The target is an Activator of Hsp90 ATPase homologue 1/2-like C-terminal domain-containing protein from Acidobacteriota: MREFVHSLLIKAPPAAVLEAFFDAEALATWWDVSRSVCVPRPFGSFAVEWEPTEWRDDLLGRLGGVFHGTVVEFTPGREFFVADLYWQPPDGDSIGPMALEARCSQELAGTLLHVRQSGHDEANQRWTRYYDVMSNGWITALHGLKKYLEHRG

The starting design is a minibinder of 89 residues: MSEKQLIARELFKEFKKFIRENKRKPNDEEIIEILKKVLGEKYVEGLKILSVEYTDKGALFELRKEGNEVYKIFFGYSKGEVKKPLKKQ

Predicted starting complex, target first:
Amino acid sequence: MREFVHSLLIKAPPAAVLEAFFDAEALATWWDVSRSVCVPRPFGSFAVEWEPTEWRDDLLGRLGGVFHGTVVEFTPGREFFVADLYWQPPDGDSIGPMALEARCSQELAGTLLHVRQSGHDEANQRWTRYYDVMSNGWITALHGLKKYLEHRG
Amino acid sequence: MSEKQLIARELFKEFKKFIRENKRKPNDEEIIEILKKVLGEKYVEGLKILSVEYTDKGALFELRKEGNEVYKIFFGYSKGEVKKPLKKQ
Repeated sequence: MREFVHSLLIKAPPAAVLEAFFDAEALATWWDVSRSVCVPRPFGSFAVEWEPTEWRDDLLGRLGGVFHGTVVEFTPGREFFVADLYWQPPDGDSIGPMALEARCSQELAGTLLHVRQSGHDEANQRWTRYYDVMSNGWITALHGLKKYLEHRG
Repeated sequence: MSEKQLIARELFKEFKKFIRENKRKPNDEEIIEILKKVLGEKYVEGLKILSVEYTDKGALFELRKEGNEVYKIFFGYSKGEVKKPLKKQ
């Protein structure tokens, strides 16, 4: 099973960190989301959309498109777990099902956020390329989240 | 809490567990197996899934049993609510 994990210390309350994944204004700011429907409770939708890129990847086509999944758990300030998660690129077939998990632990210096994304098909060349791209993309996205939350107070 | 409410909570827990473990929603056969696990073999005998709807308030299954009876089962998650199954003909 292919997965990646990123961790980042954010000087903001744990509840605010997790809520930023479900708030439309936050998503538009830190994650550059153009549209979203995100409901932070079991069976709620988790759907976010990005504008297609101007460039194309040889295997994936244009990036952007839609993440859509189902919330399994949302516990304020502690964790959320999204599954039945698919990426629908602007070009080509979807990738999934995947899971997205976020967990917070409170530290003296702030909130330690762990983000984990996992899936099922490690033998697929397209999935391998996708995971490489998304692992790098999450690094940039999480630094955007940190900047967003730390400049709000 | 009533027996129906406890059953609904157990169904909700089992569906969440399935989705978490498999990263997808169960198909019709898997739904029947979950129902069998919680409600027993005799309850599910002869049932077919007609439709499934997942919402932020819960899951609603429309089912058919022998003799063309149509049943609805709802188990939900909301603040302070655990919905009991519904029966409709």

The site lies mostly on the target's strands, with some adjoining loops. It offers nonpolar side chains, including V39, P42, F43, V72, F81, P97, M98 and A99, among polar and charged ones such as R41, T70, E73, E79, D84, E101 and R103. All structures and binding effects here are computed, so read them as predictions and not as measurements. Each mutant is compared with the baseline, the best design up to that point.

The first mutant makes the change K23I in a binder loop. The starting design has no reliable placement on the target, so no contacts can be assigned to the lysine. I'd call K23I a large winner for predicted binding. The isoleucine lies against target P97, M98, A99 and G119, and its backbone hydrogen-bonds to the backbone of target D84. This largely nonpolar patch probably accepts a hydrocarbon side chain more readily than a charged one. K23I is carried forward.

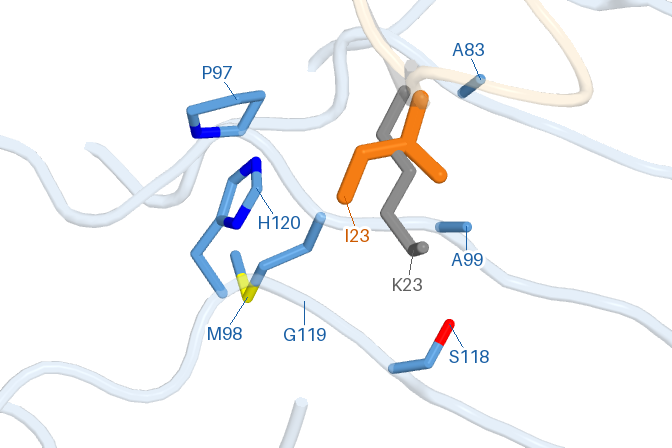
K23I near target P97, M98, A99 and G119, with the old side chain in gray, the new one in orange and target residues in blue. Here and below, any dashes link polar atoms that lie close in one sampled model; the discussion ignores those that don't recur across predictions.

K84I replaces another binder loop lysine, one with no lasting contact with the target. Set against the baseline, its binding is predicted to be better. The isoleucine finds no stable partner on the target either, and binder I23 loses its contact with target G119, so the contacts do not explain the gain. K84I joins K23I in the baseline.

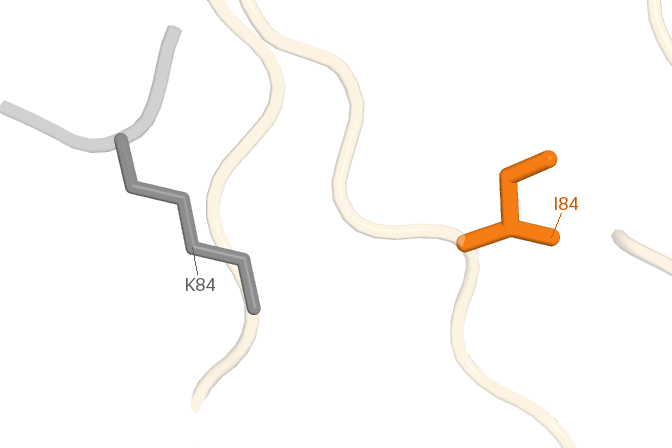
K84I, with the old binder laid onto the new pose and no target residue close enough to draw.

The next mutant combines F12I and R24H. In the binder's first helix, F12 rests on target P42 and F43, while the binder's loop residue R24 rests on target P97. The pair's predicted affinity trails the baseline's by a wide margin. H24 still meets the proline, but I12 has no consistent hold on the target. Loss of the aromatic ring is the likelier cause, although neither change is tested alone. Both are dropped.

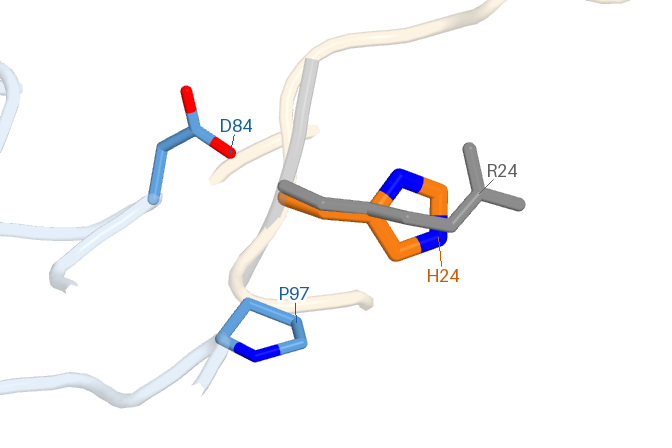
R24H beside target D84 and P97.

R20V changes an arginine in the binder's first helix that forms salt bridges with target E79 and E101 and lies against target F81. This mutant is expected to bind far more weakly than the baseline. It no longer settles into a dependable position on the target. Valine is short and uncharged, so it presumably cannot replace a side chain that reaches past an aromatic ring to pair with acids. R20 stays.

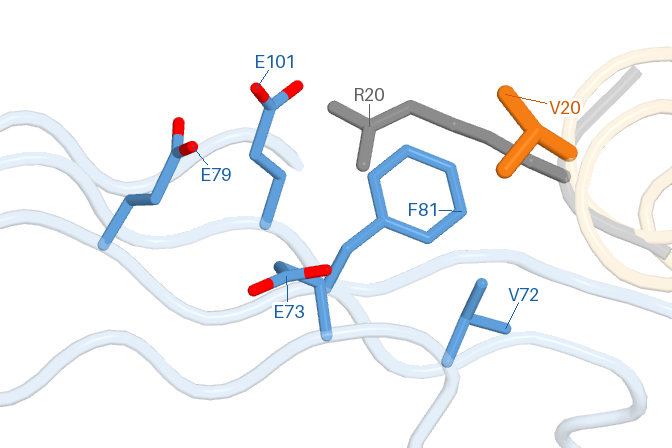
R20V with target V72, E73, E79, F81 and E101.

G58R adds a long, charged side chain to the binder's second strand, where glycine only grazes target F43. I'd call this change a predicted loser for binding. The arginine also just grazes the ring, while binder I23 regains target G119 and binder D56 loses target V39. The added bulk may disturb the neighboring loop without supplying a useful contact of its own. The baseline keeps glycine.

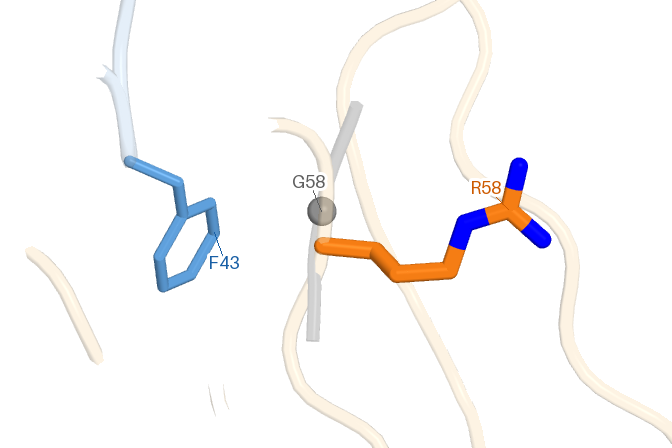
G58R next to target F43.

K42N and F75K come together. Binder K42 is a loop residue with no persistent target contact, and binder F75, in the third strand, sits against target F43. The mutant's computed binding is worse than the baseline's. Neither new residue holds on to the target. Trading an aromatic partner of F43 for a charge is a plausible cause, but an effect of K42N cannot be excluded. Neither change is kept.

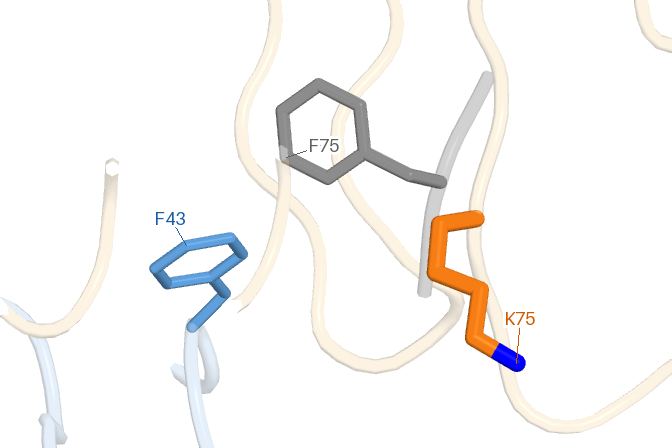
F75K and target F43.

F15Y adds a hydroxyl to a ring in the binder's first helix that lightly brushes target F43. The modeled affinity falls below that of the baseline. Tyrosine makes fuller contact with F43, but binder K16 loses target P42, binder R20 loses its salt bridge to target E101, and binder K25 no longer rests against target T70. Accommodating the tyrosine seems to cost more across the interface than it earns locally, and F15 is retained.

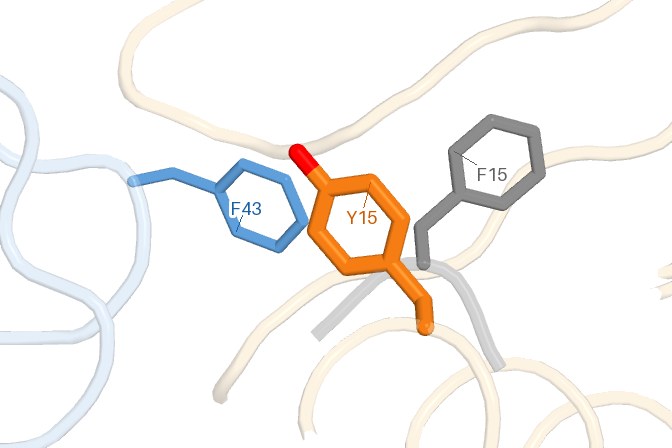
F15Y alongside target F43.

T55L alters the binder's first strand at a threonine in marginal contact with target F43. This binder is predicted to bind more weakly than the baseline. Leucine's contact is just as marginal, so the interface offers no clear explanation. One possibility is that the strand prefers threonine, since beta-branched residues generally suit strands. The change is set aside.

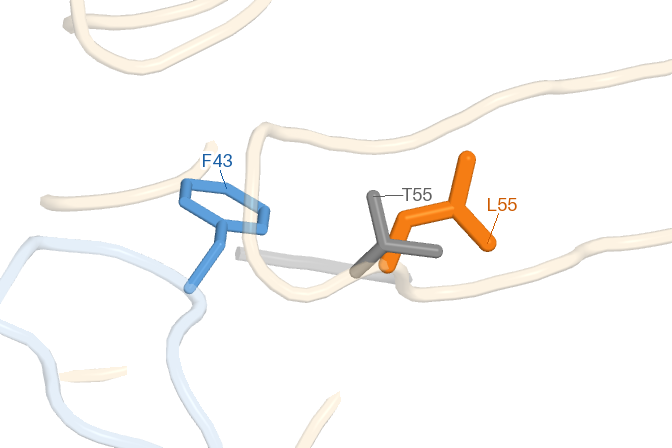
T55L near target F43.

K16V and K25Y replace two binder lysines. K16, in the first helix, lies against target P42 and V72 and forms a salt bridge with target E73. K25, in a loop, lies against target T70 and D84, with a hydrogen bond to the former and a salt bridge to the latter. I'd call the pair a heavy loser for predicted binding. The mutant cannot be placed on the target with confidence. Removing positive partners for the target's acids is the likely reason, though the loss cannot be divided between the changes. Both lysines stay.

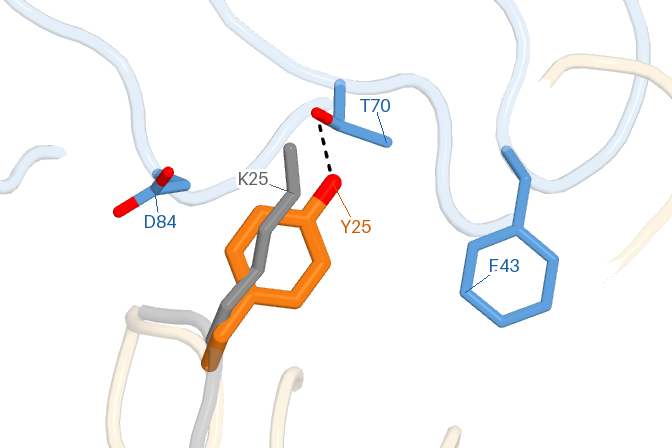
K25Y with target F43, T70 and D84.

Y54R replaces a tyrosine in the binder's first strand that leans on target F43. Against the baseline, its modeled binding is judged far worse. The arginine makes no sustained target contact. Binder Y77 shifts from target P42 to F43, binder K16 loses target P42, and binder D56 loses target V39. These shifts suggest that the tyrosine ring helps seat this whole part of the binder. Y54 is kept.

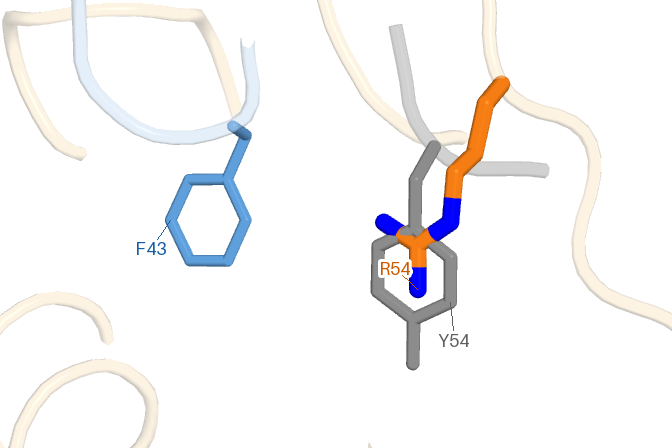
Y54R beside target F43.

R24K and Y77E change two binder loop residues, which touch target P97 and P42 respectively. The predicted affinity of this mutant exceeds that of the baseline. K24 and E77 each meet the same proline as before, so the contacts leave the gain unexplained. Glutamate may benefit from the positive charge of nearby target R41, but neither change is isolated and the credit belongs to the pair. Both enter the baseline alongside K23I and K84I.

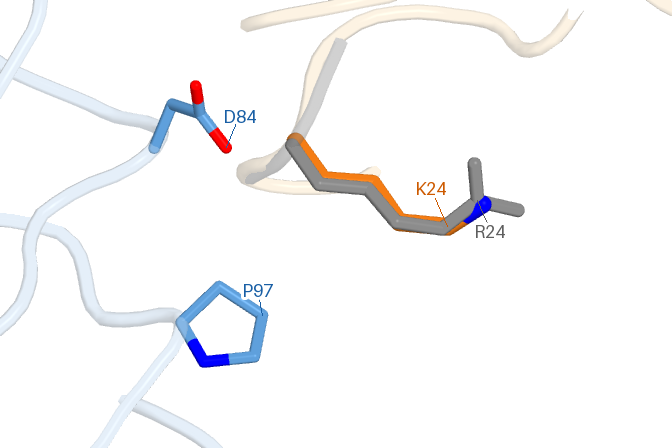
R24K near target D84 and P97.

E77D shortens the binder glutamate that lies against target P42 by one methylene, keeping its charge. This mutant is expected to bind much more weakly than the baseline. Aspartate loses the proline and only skims target R41. Negative charge alone is apparently not enough here, and the side chain may need the reach that glutamate and tyrosine both have. E77 remains.

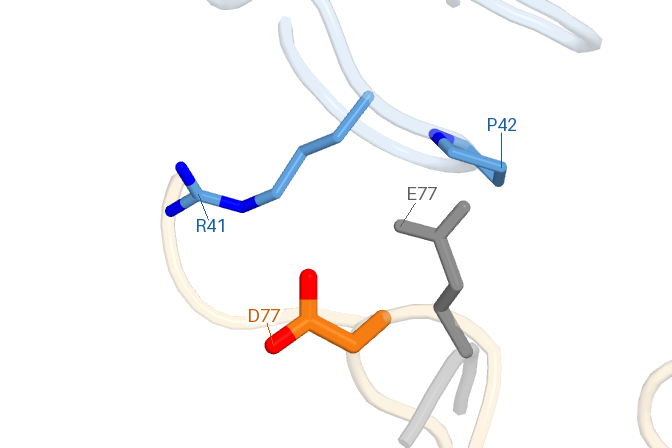
E77D with target R41 and P42.

E77V swaps the same glutamate, with its contact to target P42, for a small nonpolar residue. I'd call E77V a loser by a large predicted margin. Valine still meets P42, though binder K16 loses a contact with target F43. Touching the proline therefore seems insufficient too, and a short, branched, neutral residue may seat the loop less well. The baseline again keeps E77.

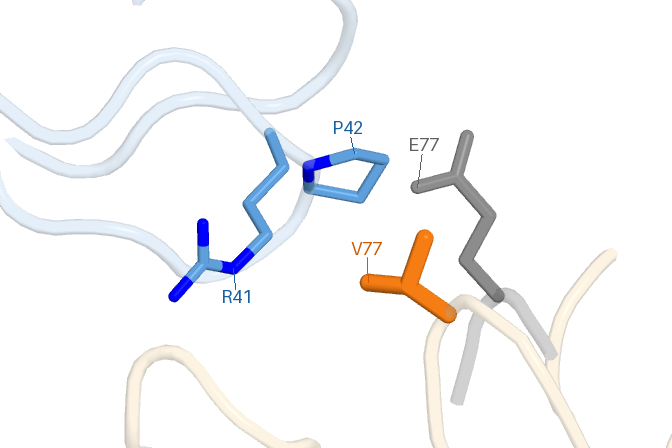
E77V beside target R41 and P42.

I23V trims a methyl group from the binder isoleucine, which in this baseline touches target M1, M98, A99 and G119 and shares a backbone hydrogen bond with target D84. Its predicted binding is about equivalent to the baseline's. Valine preserves the hydrogen bond and the M98 and A99 contacts, and meets target P97 in place of M1 and G119. The patch appears to accept either branched hydrophobic residue. With no clear gain, I23 stays.

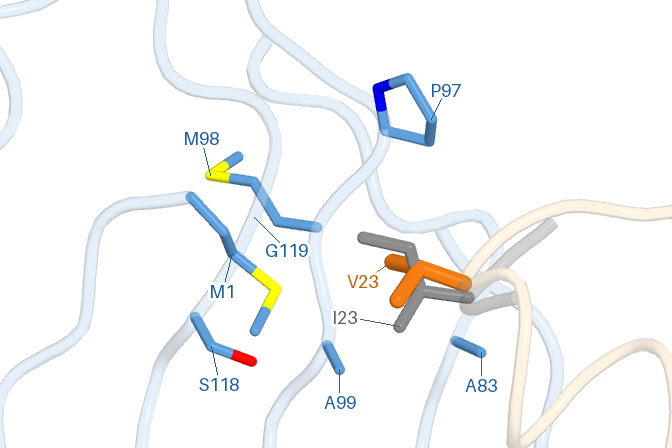
I23V among target M1, P97, M98, A99 and G119.

D56E lengthens a binder loop aspartate that lies against target V39 and R41 and forms a salt bridge with the arginine. The computed affinity roughly equals that of the baseline. E56 touches the same residues without the salt bridge, while binder E77 now pairs with target R41. One acid taking over from another may explain the even result. D56 is retained.

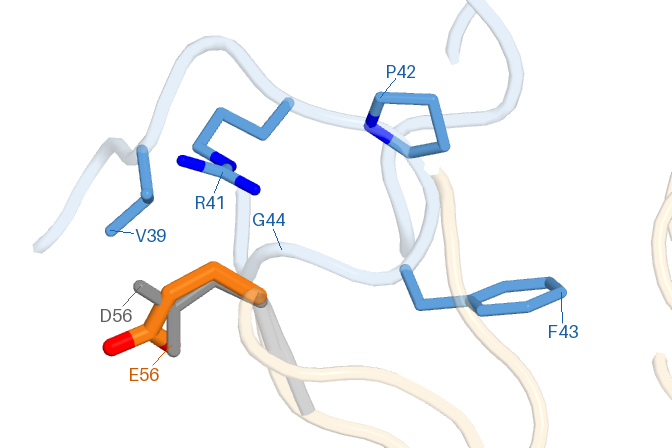
D56E with target V39, R41, P42, F43 and G44.

I23M and D56L change both of those binder positions at once. I23 touches target M1, M98, A99 and G119 and bonds to the backbone of target D84, while D56 touches target V39 and pairs with target R41. This binder is predicted to bind far more weakly than the baseline. Methionine preserves the isoleucine's contacts. Leucine keeps V39 but has a backbone hydrogen bond to R41 in place of the salt bridge, and binder K16 loses target F43. The lost charge pairing is the more visible suspect, although a cost from the flexible methionine remains possible. Neither change is adopted.

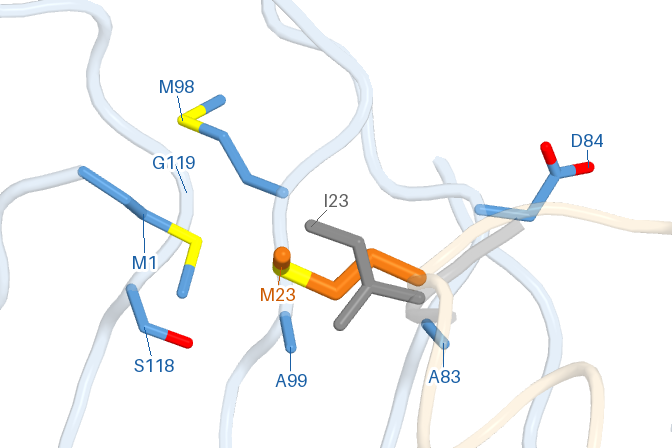
I23M among target M1, D84, M98, A99 and G119.

Y54S puts a small polar residue in place of the binder tyrosine that rests on target F43. I'd call Y54S a big loser for predicted binding. Serine has no lasting target contact. Binder E77 leaves target P42 to lie against target R41 and form a salt bridge with it, while binder D56 stops packing against that arginine. As with Y54R, removing the ring appears to unsettle the neighboring contacts, and the new salt bridge does not make up for it. Y54 stays.

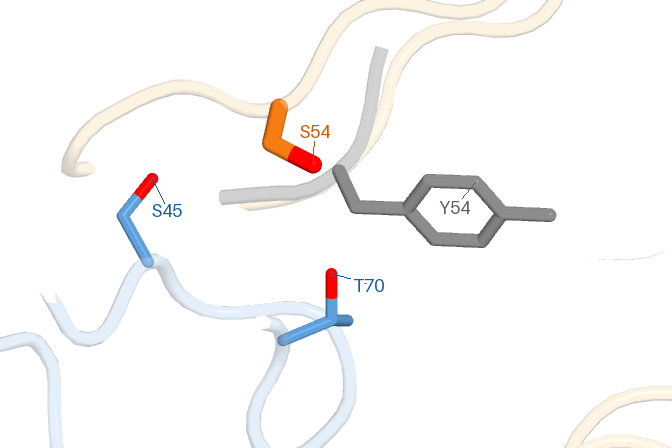
Y54S, with the old binder laid onto the new pose and target S45 and T70 drawn.

The best design of the series carries K23I, R24K, Y77E and K84I. It has a confidently modeled interface and is predicted to bind far better than the start. Its sequence is: MSEKQLIARELFKEFKKFIRENIKKPNDEEIIEILKKVLGEKYVEGLKILSVEYTDKGALFELRKEGNEVYKIFFGESKGEVKIPLKKQ

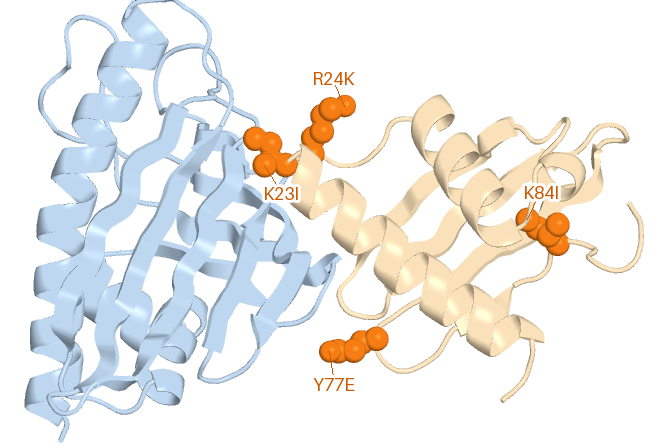
The whole final complex, with the target in pale blue, the binder in pale orange and the side chains that differ from the start as orange spheres.

The predictions favor a binder that surrounds target F43 with nonpolar side chains, supplied here by binder F12, I19, Y54, A59 and F75. The case for an aromatic ring is clearest at binder position 54, while the evidence at 12 and 75 comes from paired changes. At binder position 23 they favor isoleucine or valine, lying on target M98 and A99 with the backbone bonded to target D84.

Around these nonpolar contacts, the predictions favor complementary charge. Long basic side chains at binder positions 16, 20 and 25 meet the target's acids: K16 pairs with target E73, R20 with target E79 and E101, and K25 with target D84. Near target R41, either aspartate or glutamate serves at binder position 56. Binder position 77 does best with glutamate against target P42, a gain seen together with binder K24 on target P97. Isoleucine is also favored over lysine at binder position 84, for no reason visible at the interface.

The predictions argue against replacing the rings around target F43 with small or charged residues, removing the basic side chains that face the target's acids, and shortening binder E77. They also disfavor the larger residues tried at binder positions 15, 55 and 58, on the fringe of target F43, where even a fuller local contact can come at the expense of the rest of the interface.